Designing a helical binder for FliT

A binder that lies along a helical surface has to cover greasy side chains while accommodating the polar and charged groups between them. This site on the flagellar protein FliT, from Neobacillus, posed that problem, with leucines and isoleucines interspersed among glutamines, glutamates and lysines.

The target sequence: MELLFKEKDALLHQYYELTNKLIMEINPESMENVQIALEERQKYIEKINFLDQKAEQILMNPEMKELLLRIEALEKILQERLKEAQQKVLSQIHSLKKEKRLKHYGDMGFVSSGIFYDKRK

The starting design, an 88-residue minibinder: MKEIFKRIKRLEKKRKRYKKKKKKSGKKGGDKEIVEKIEKAFAIETALLILEVQYLMLKKHAKNGDDNDKKYRKKLDKIEVRLRRLRR

Modelled complex:
């Protein structure tokens, strides 16, 4: 049982570091790096959840709760960085439509967090 | 949530195949640029969905499973419709 706690704690730390690295390296011009990192994040999530299944309980202690709060903070930062990148790209599309008069790309109706799309309802 | 994540990954694979075909098409310079920007916007939108789903899977959203599934299914349905419109 103590080994499962240590293993989950190590995986949570690795997930934290991967997420922090992604935040620092995010580049709107290369979304492939983002996708690769998200796939690695998924592997950690599955390993973490498998440990809880193996133990037939949610492995948790005060140290893990604190680490999960730090992870939640990183998740919000990452989400904000991606939303900013999306807003920038959508603005570029809007400018290109105006400049090029590309009518066949009219209302694409992007279903994002509502930054651009909700203004049209 | 595991099914929603799998569906997102399949959608991303379809988007990448479509991107490769359009890149080879080589339409007018202006059309090529806006298509590339639209594809980037889809990639970011998909990443945002993956991020939300991963957080819920890590947090084990035990009390809201059905409501979250419905929300993300609707988002994915709309994205698929838009991608089919691009596949012309």

All structures and binding changes described here were computed by a model, and none was measured. Each candidate was built on the best design so far, the incumbent, and compared with it. Substitutions always refer to the binder, whose second helix made most of the starting interface.

Leu51Tyr left the ranking about where it was. Leu51, in the second helix, had rested against the target's Leu78 and Gln79. Tyrosine kept both and added a hydrogen bond to the backbone of target Glu75, but the binder shifted and its first helix lost contact with target Gln35 and Gln42. The gains and losses may have cancelled, and the starting design stayed.

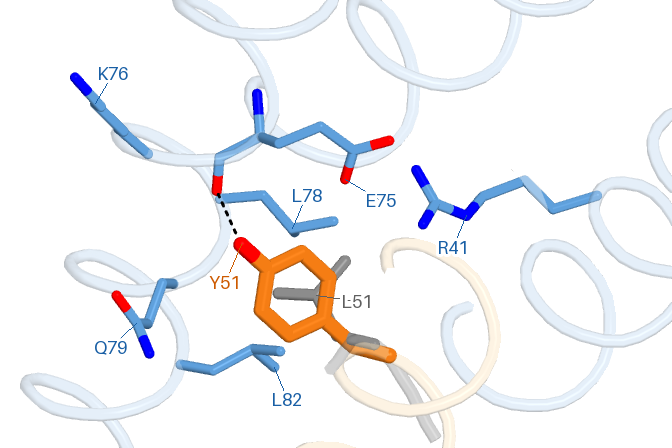
Leu51Tyr near target Glu75, Leu78 and Gln79, with the old side chain in gray, the new one in orange and target residues in blue. Here and below, any dashes link polar atoms that lie close in one sampled model; the discussion ignores those that don't recur across predictions.

With Ile34Val/Ile38Val/Gln54Trp/Leu58Gly, the modelled interface deteriorated sharply. The valines reached less of the target than the isoleucines had. Tryptophan gave up Gln54's hydrogen bonds to target Arg41, Gln42 and the Leu38 backbone, and glycine abandoned Leu58's contacts with target Tyr15, Ile45, Ile48 and Leu68. Any of these losses could have contributed.

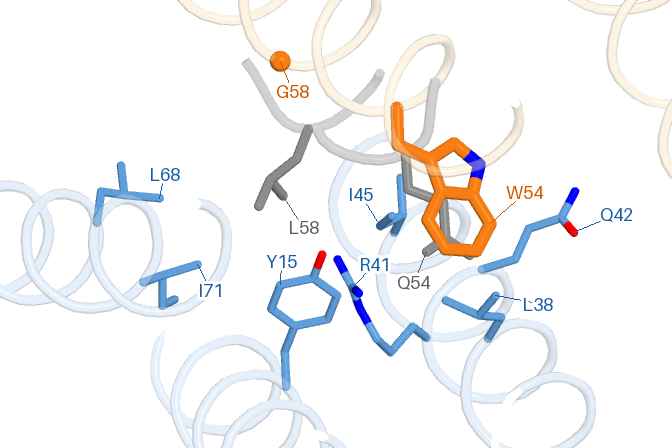
Gln54Trp and Leu58Gly, with target Tyr15, Arg41, Gln42, Ile45 and Leu68.

Leu51Val was predicted to improve binding and became the incumbent. Valine kept target Leu78 and exchanged Gln79 for Leu38, placing it between hydrophobic side chains. The binder shifted, again losing the first helix's contacts with target Gln35 and Gln42. A compact, branched residue probably let the second helix seat better here.

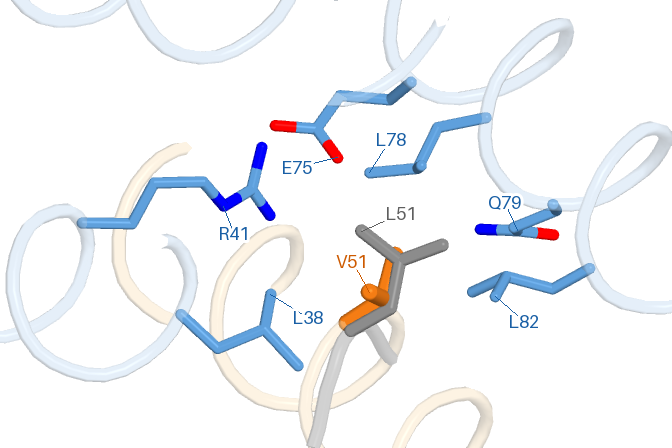
Leu51Val, with target Leu38, Leu78 and Gln79.

Ile38Leu/Val51Asn/Asn64Met ranked lower. Leucine preserved the contact with target Ile93, while the methionine, in a loop, found no lasting partner. Asn51 hydrogen-bonded to target Arg41 but lost Leu38. A polar amide among leucines was a plausible cause, though it was not tested alone.

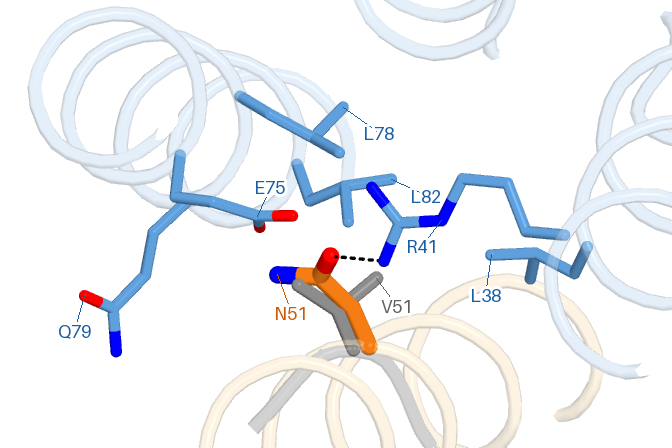
Val51Asn, with target Leu38, Arg41 and Leu78.

Lys63Asp made no appreciable difference and was not kept. The loop lysine had no consistent partner, and aspartate only grazed target Ile58, so the charge reversal apparently had little to act on.

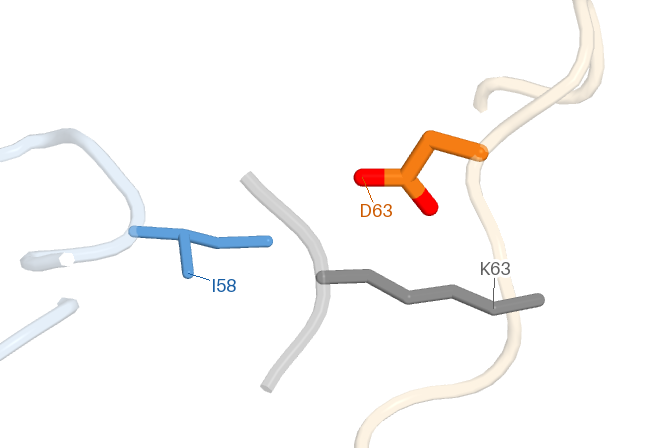
Lys63Asp near target Ile58, with the old binder laid onto the new pose.

Val51Pro was predicted to impair binding. Proline still touched target Leu38 and Leu78, although the binder's Leu48 lost target Gln79. Proline lacks the backbone NH that a helix uses for hydrogen bonding, so the cost may have been strain in the second helix.

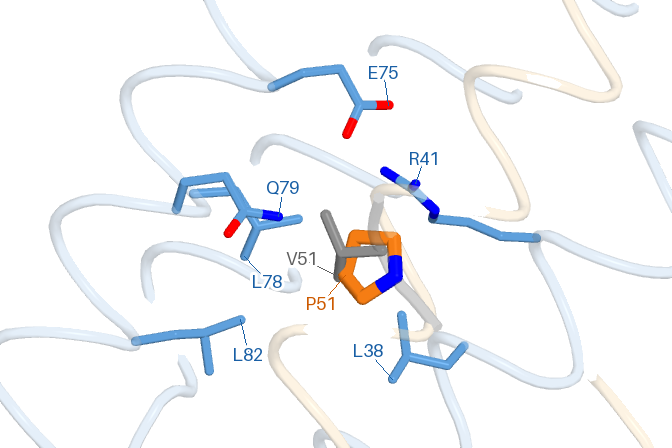
Val51Pro, with target Leu38, Leu78 and Gln79.

After Ile34Val alone, the ranking was essentially unchanged, and isoleucine stayed. Near the start of the second helix, the shorter side chain retained target Leu96 and let go of Lys97, a contact that seemed dispensable.

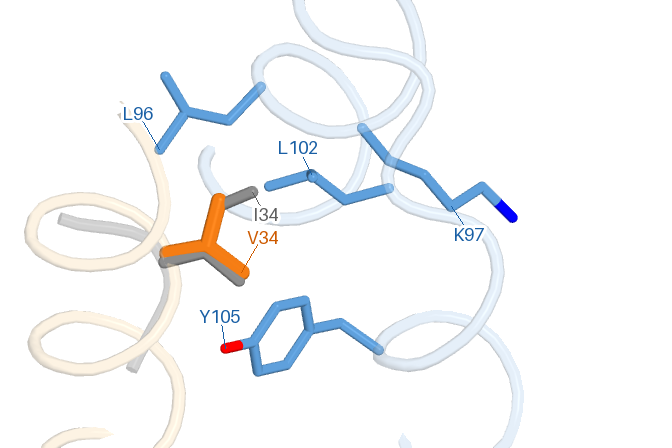
Ile34Val, with target Leu96 and Lys97.

The modelled interface improved with Ile50Met/Glu80Trp/Arg84Lys, and all three were carried forward. Met50 maintained the contact with target Leu38. In the third helix, Glu80 had hydrogen-bonded to target Gln42 but sat close to the negative charge of Glu46; tryptophan lay against Gln42 without that repulsion. Lys84 only brushed target Glu39, and the binder's His61 gained target Ile48. Relieving the charge clash may have helped, but no substitution was isolated.

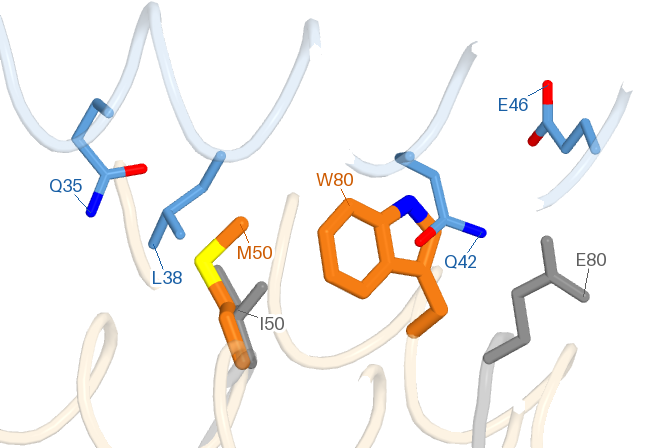
Glu80Trp and Ile50Met, with target Leu38, Gln42 and Glu46.

Glu45Met/Ala47Asp/Leu58Phe/Lys63Glu ranked below the incumbent. The binder adopted a different pose, in which Phe58 lacked leucine's contact with target Tyr15 and Glu63 lay by distant Ile93, Lys97 and Lys100. Met45 met target Gln79, and Asp47 skimmed Gln42. Ala47 had been close to target Val34, Leu38 and Leu82, so a charge there may have disfavored the earlier pose.

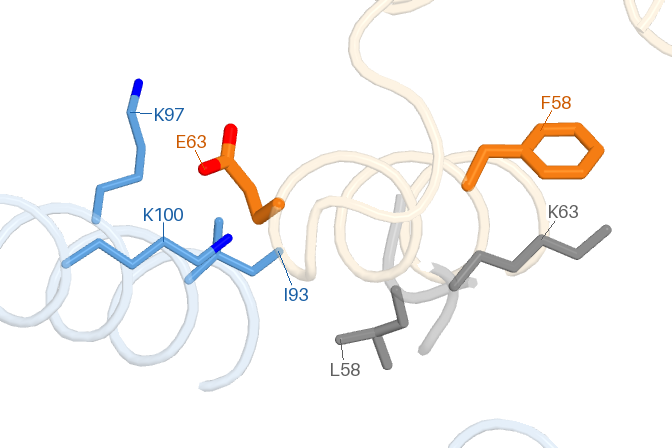
Leu58Phe and Lys63Glu, with target Ile93, Lys97 and Lys100 and the old binder laid onto the new pose.

Gly30Leu/Glu33Lys/Ala41Ser/His61Tyr ranked far lower, and the model could not place the binder reliably. In the incumbent, Gly30 had been free of the target, Glu33 lay against target Leu96, and Ala41 sat near a hydrophobic patch including Ile93. His61 had hydrogen-bonded to target Asn49 and Asp52. With no dependable structure, the drop could not be traced to one substitution.

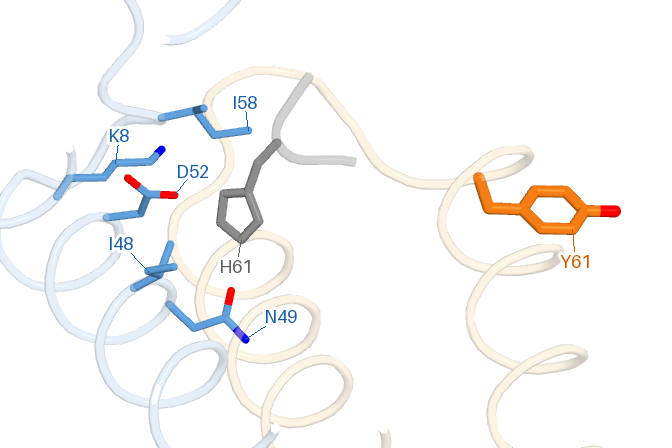
His61Tyr near target Ile48, Asn49 and Asp52, with the variant laid onto the earlier design's pose.

Ala62Gln was predicted to impair binding severely. The binder moved to another pose, yet neither residue, at the end of the second helix, made a persistent contact with the target. The contacts did not explain this result.

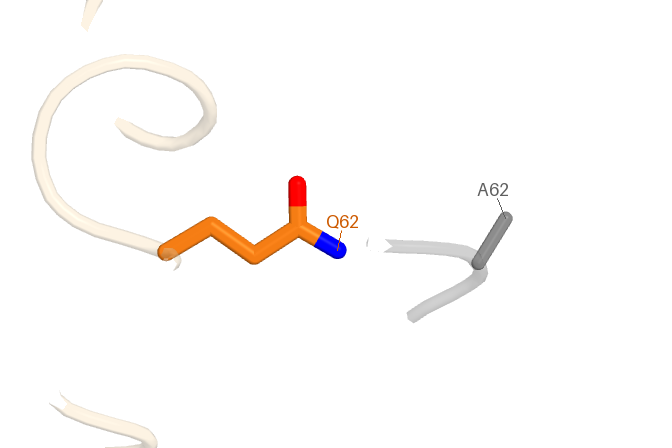
Ala62Gln, with the old binder laid onto the new pose and no target residue close enough to draw.

Leu48Tyr ranked level with the incumbent and was set aside. Both side chains lay against target Gln79, Leu82 and Lys83, suggesting room for an aromatic ring but little reward for it.

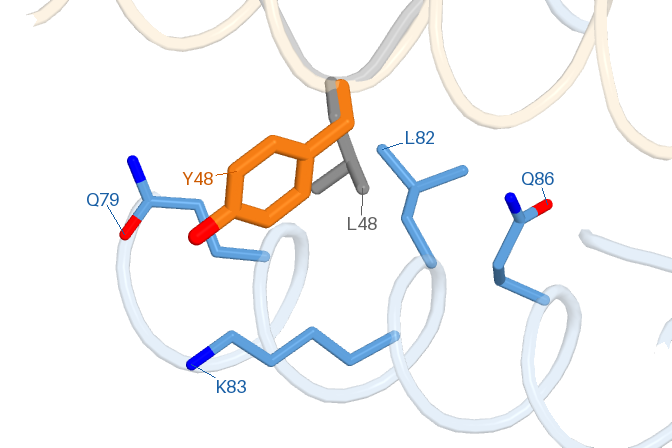
Leu48Tyr, with target Gln79, Leu82 and Lys83.

Under Glu33Thr/Ile34Tyr/Leu48Tyr/His61Arg, the modelled interface deteriorated greatly, leaving the binder's placement uncertain. Positions 33 and 34 had both contacted target Leu96, and His61 had bonded to target Asn49 and Asp52. Since Tyr48 was tolerated alone, the other substitutions or the combination were the likelier cause.

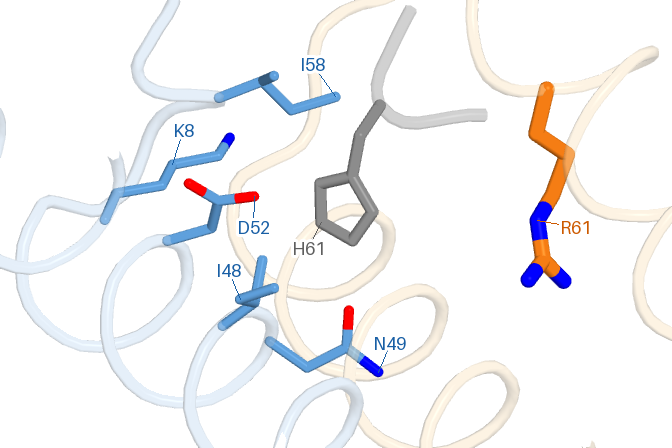
His61Arg near target Asn49 and Asp52, with the variant laid onto the earlier design's pose.

Glu45Asn also ranked much lower. Glutamate had only grazed target Gln86, whereas asparagine met target Glu75 in a different pose. So faint an original contact hardly explained the drop, though asparagine's poor helix propensity may have mattered.

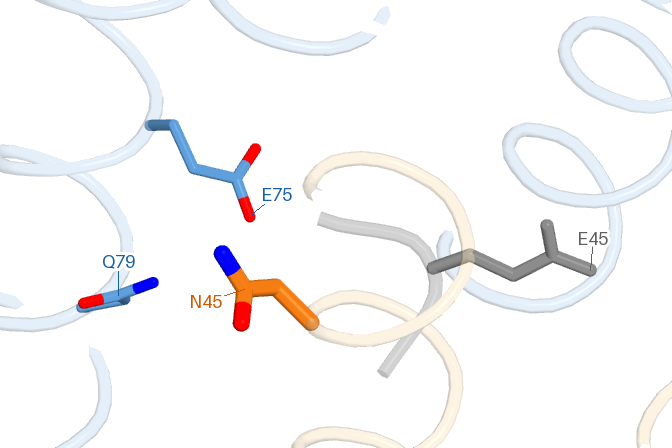
Glu45Asn near target Glu75 and Gln79, with the old binder laid onto the new pose.

Lys37Leu/Ile44Trp/Gln54Leu left predicted binding roughly unchanged and was not adopted. The pose, however, was different. Leu37 traded lysine's hydrogen bond to target Gln92 for contacts around Leu68, and Trp44 left the patch around target Met31 and Leu82 that isoleucine had filled. Leu54, unable to make glutamine's side-chain hydrogen bonds, settled by target Met31, Val34 and Gln35. The similar rank therefore said little about tolerance within the incumbent's pose.

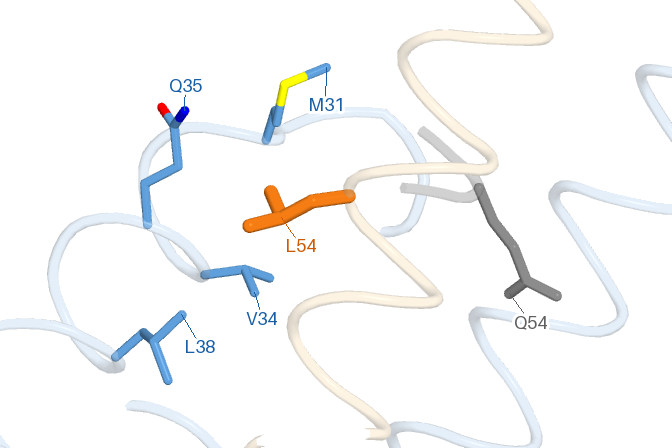
Gln54Leu, with target Met31, Val34 and Gln35 and the old binder laid onto the new pose.

Ile38Glu/Tyr55Val/His61Tyr/Ala62Gln ranked higher and replaced the incumbent. Glu38 kept target Ile93 and added a salt bridge to Lys97. Val55 held on to target Glu75 while giving up tyrosine's hydrogen bond to Glu72. Tyr61 exchanged histidine's hydrogen bonds for packing against target Ile45 and Asn49, and Gln62 hydrogen-bonded to target Lys8 and touched Leu68. Gln62 had fared badly alone, and Tyr61 had appeared in a much lower-ranked set, so context evidently mattered and no single substitution could take the credit.

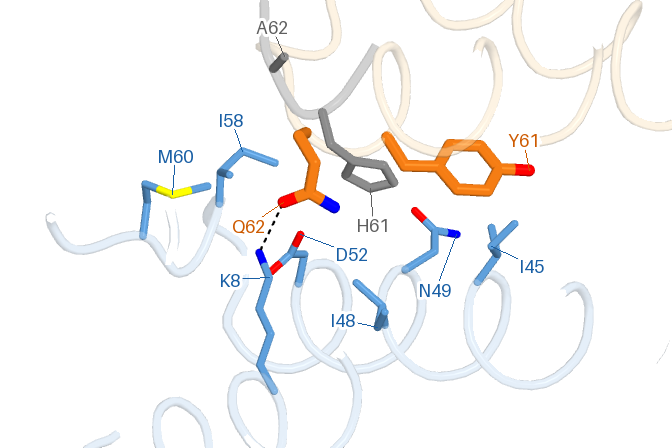
His61Tyr and Ala62Gln, with target Lys8, Ile45 and Asn49 and the old binder laid onto the new pose.

That candidate was the best overall, ranking far above the start with a confidently predicted interface. It carried Ile38Glu/Ile50Met/Leu51Val/Tyr55Val/His61Tyr/Ala62Gln/Glu80Trp/Arg84Lys.

The final design: MKEIFKRIKRLEKKRKRYKKKKKKSGKKGGDKEIVEKEEKAFAIETALLMVEVQVLMLKKYQKNGDDNDKKYRKKLDKIWVRLKRLRR

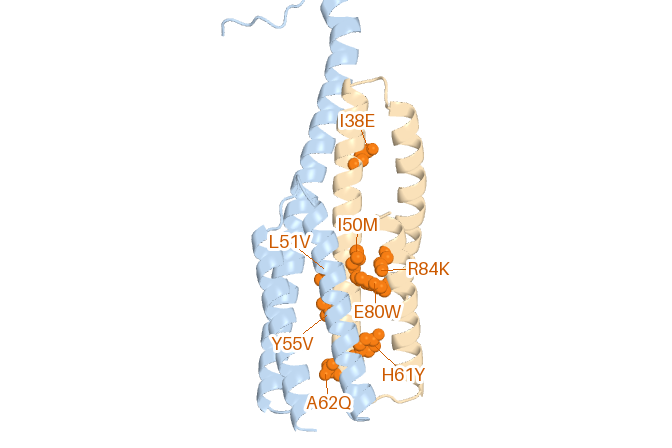
The final complex, with the target in pale blue, the binder in pale orange and side chains that differ from the start as orange spheres.

For this target, the predictions favor a long helix with a hydrophobic middle. Binder Ile44, Ala47, Leu48, Met50 and Val51 covered the surface around target Met31, Leu38, Leu78 and Leu82, and Leu58 reached target Tyr15 and Leu68. The clearest preference was at position 51, where valine outranked leucine and proline, and tyrosine only matched leucine. Position 34 accepted isoleucine or valine, and position 48 leucine or tyrosine.

Around that core, the favored design matched polar groups to their neighbors. Binder Gln54 hydrogen-bonded to target Arg41 and Gln42, and Gln62 to target Lys8. Binder Lys37 and Lys40 paired with target Glu29, while Asp31 and Glu38 paired with target Lys100 and Lys97. Aromatic Tyr61 and Trp80 covered target Ile45 and Gln42, respectively. None of these was shown to help on its own.

The predictions argue against proline at binder position 51, asparagine at 45, and glutamine at 62 without its accompanying substitutions. More tentatively, they discourage polar residues at 47 and 51, glycine at 58, and a negative charge at 80 beside the target's Glu46.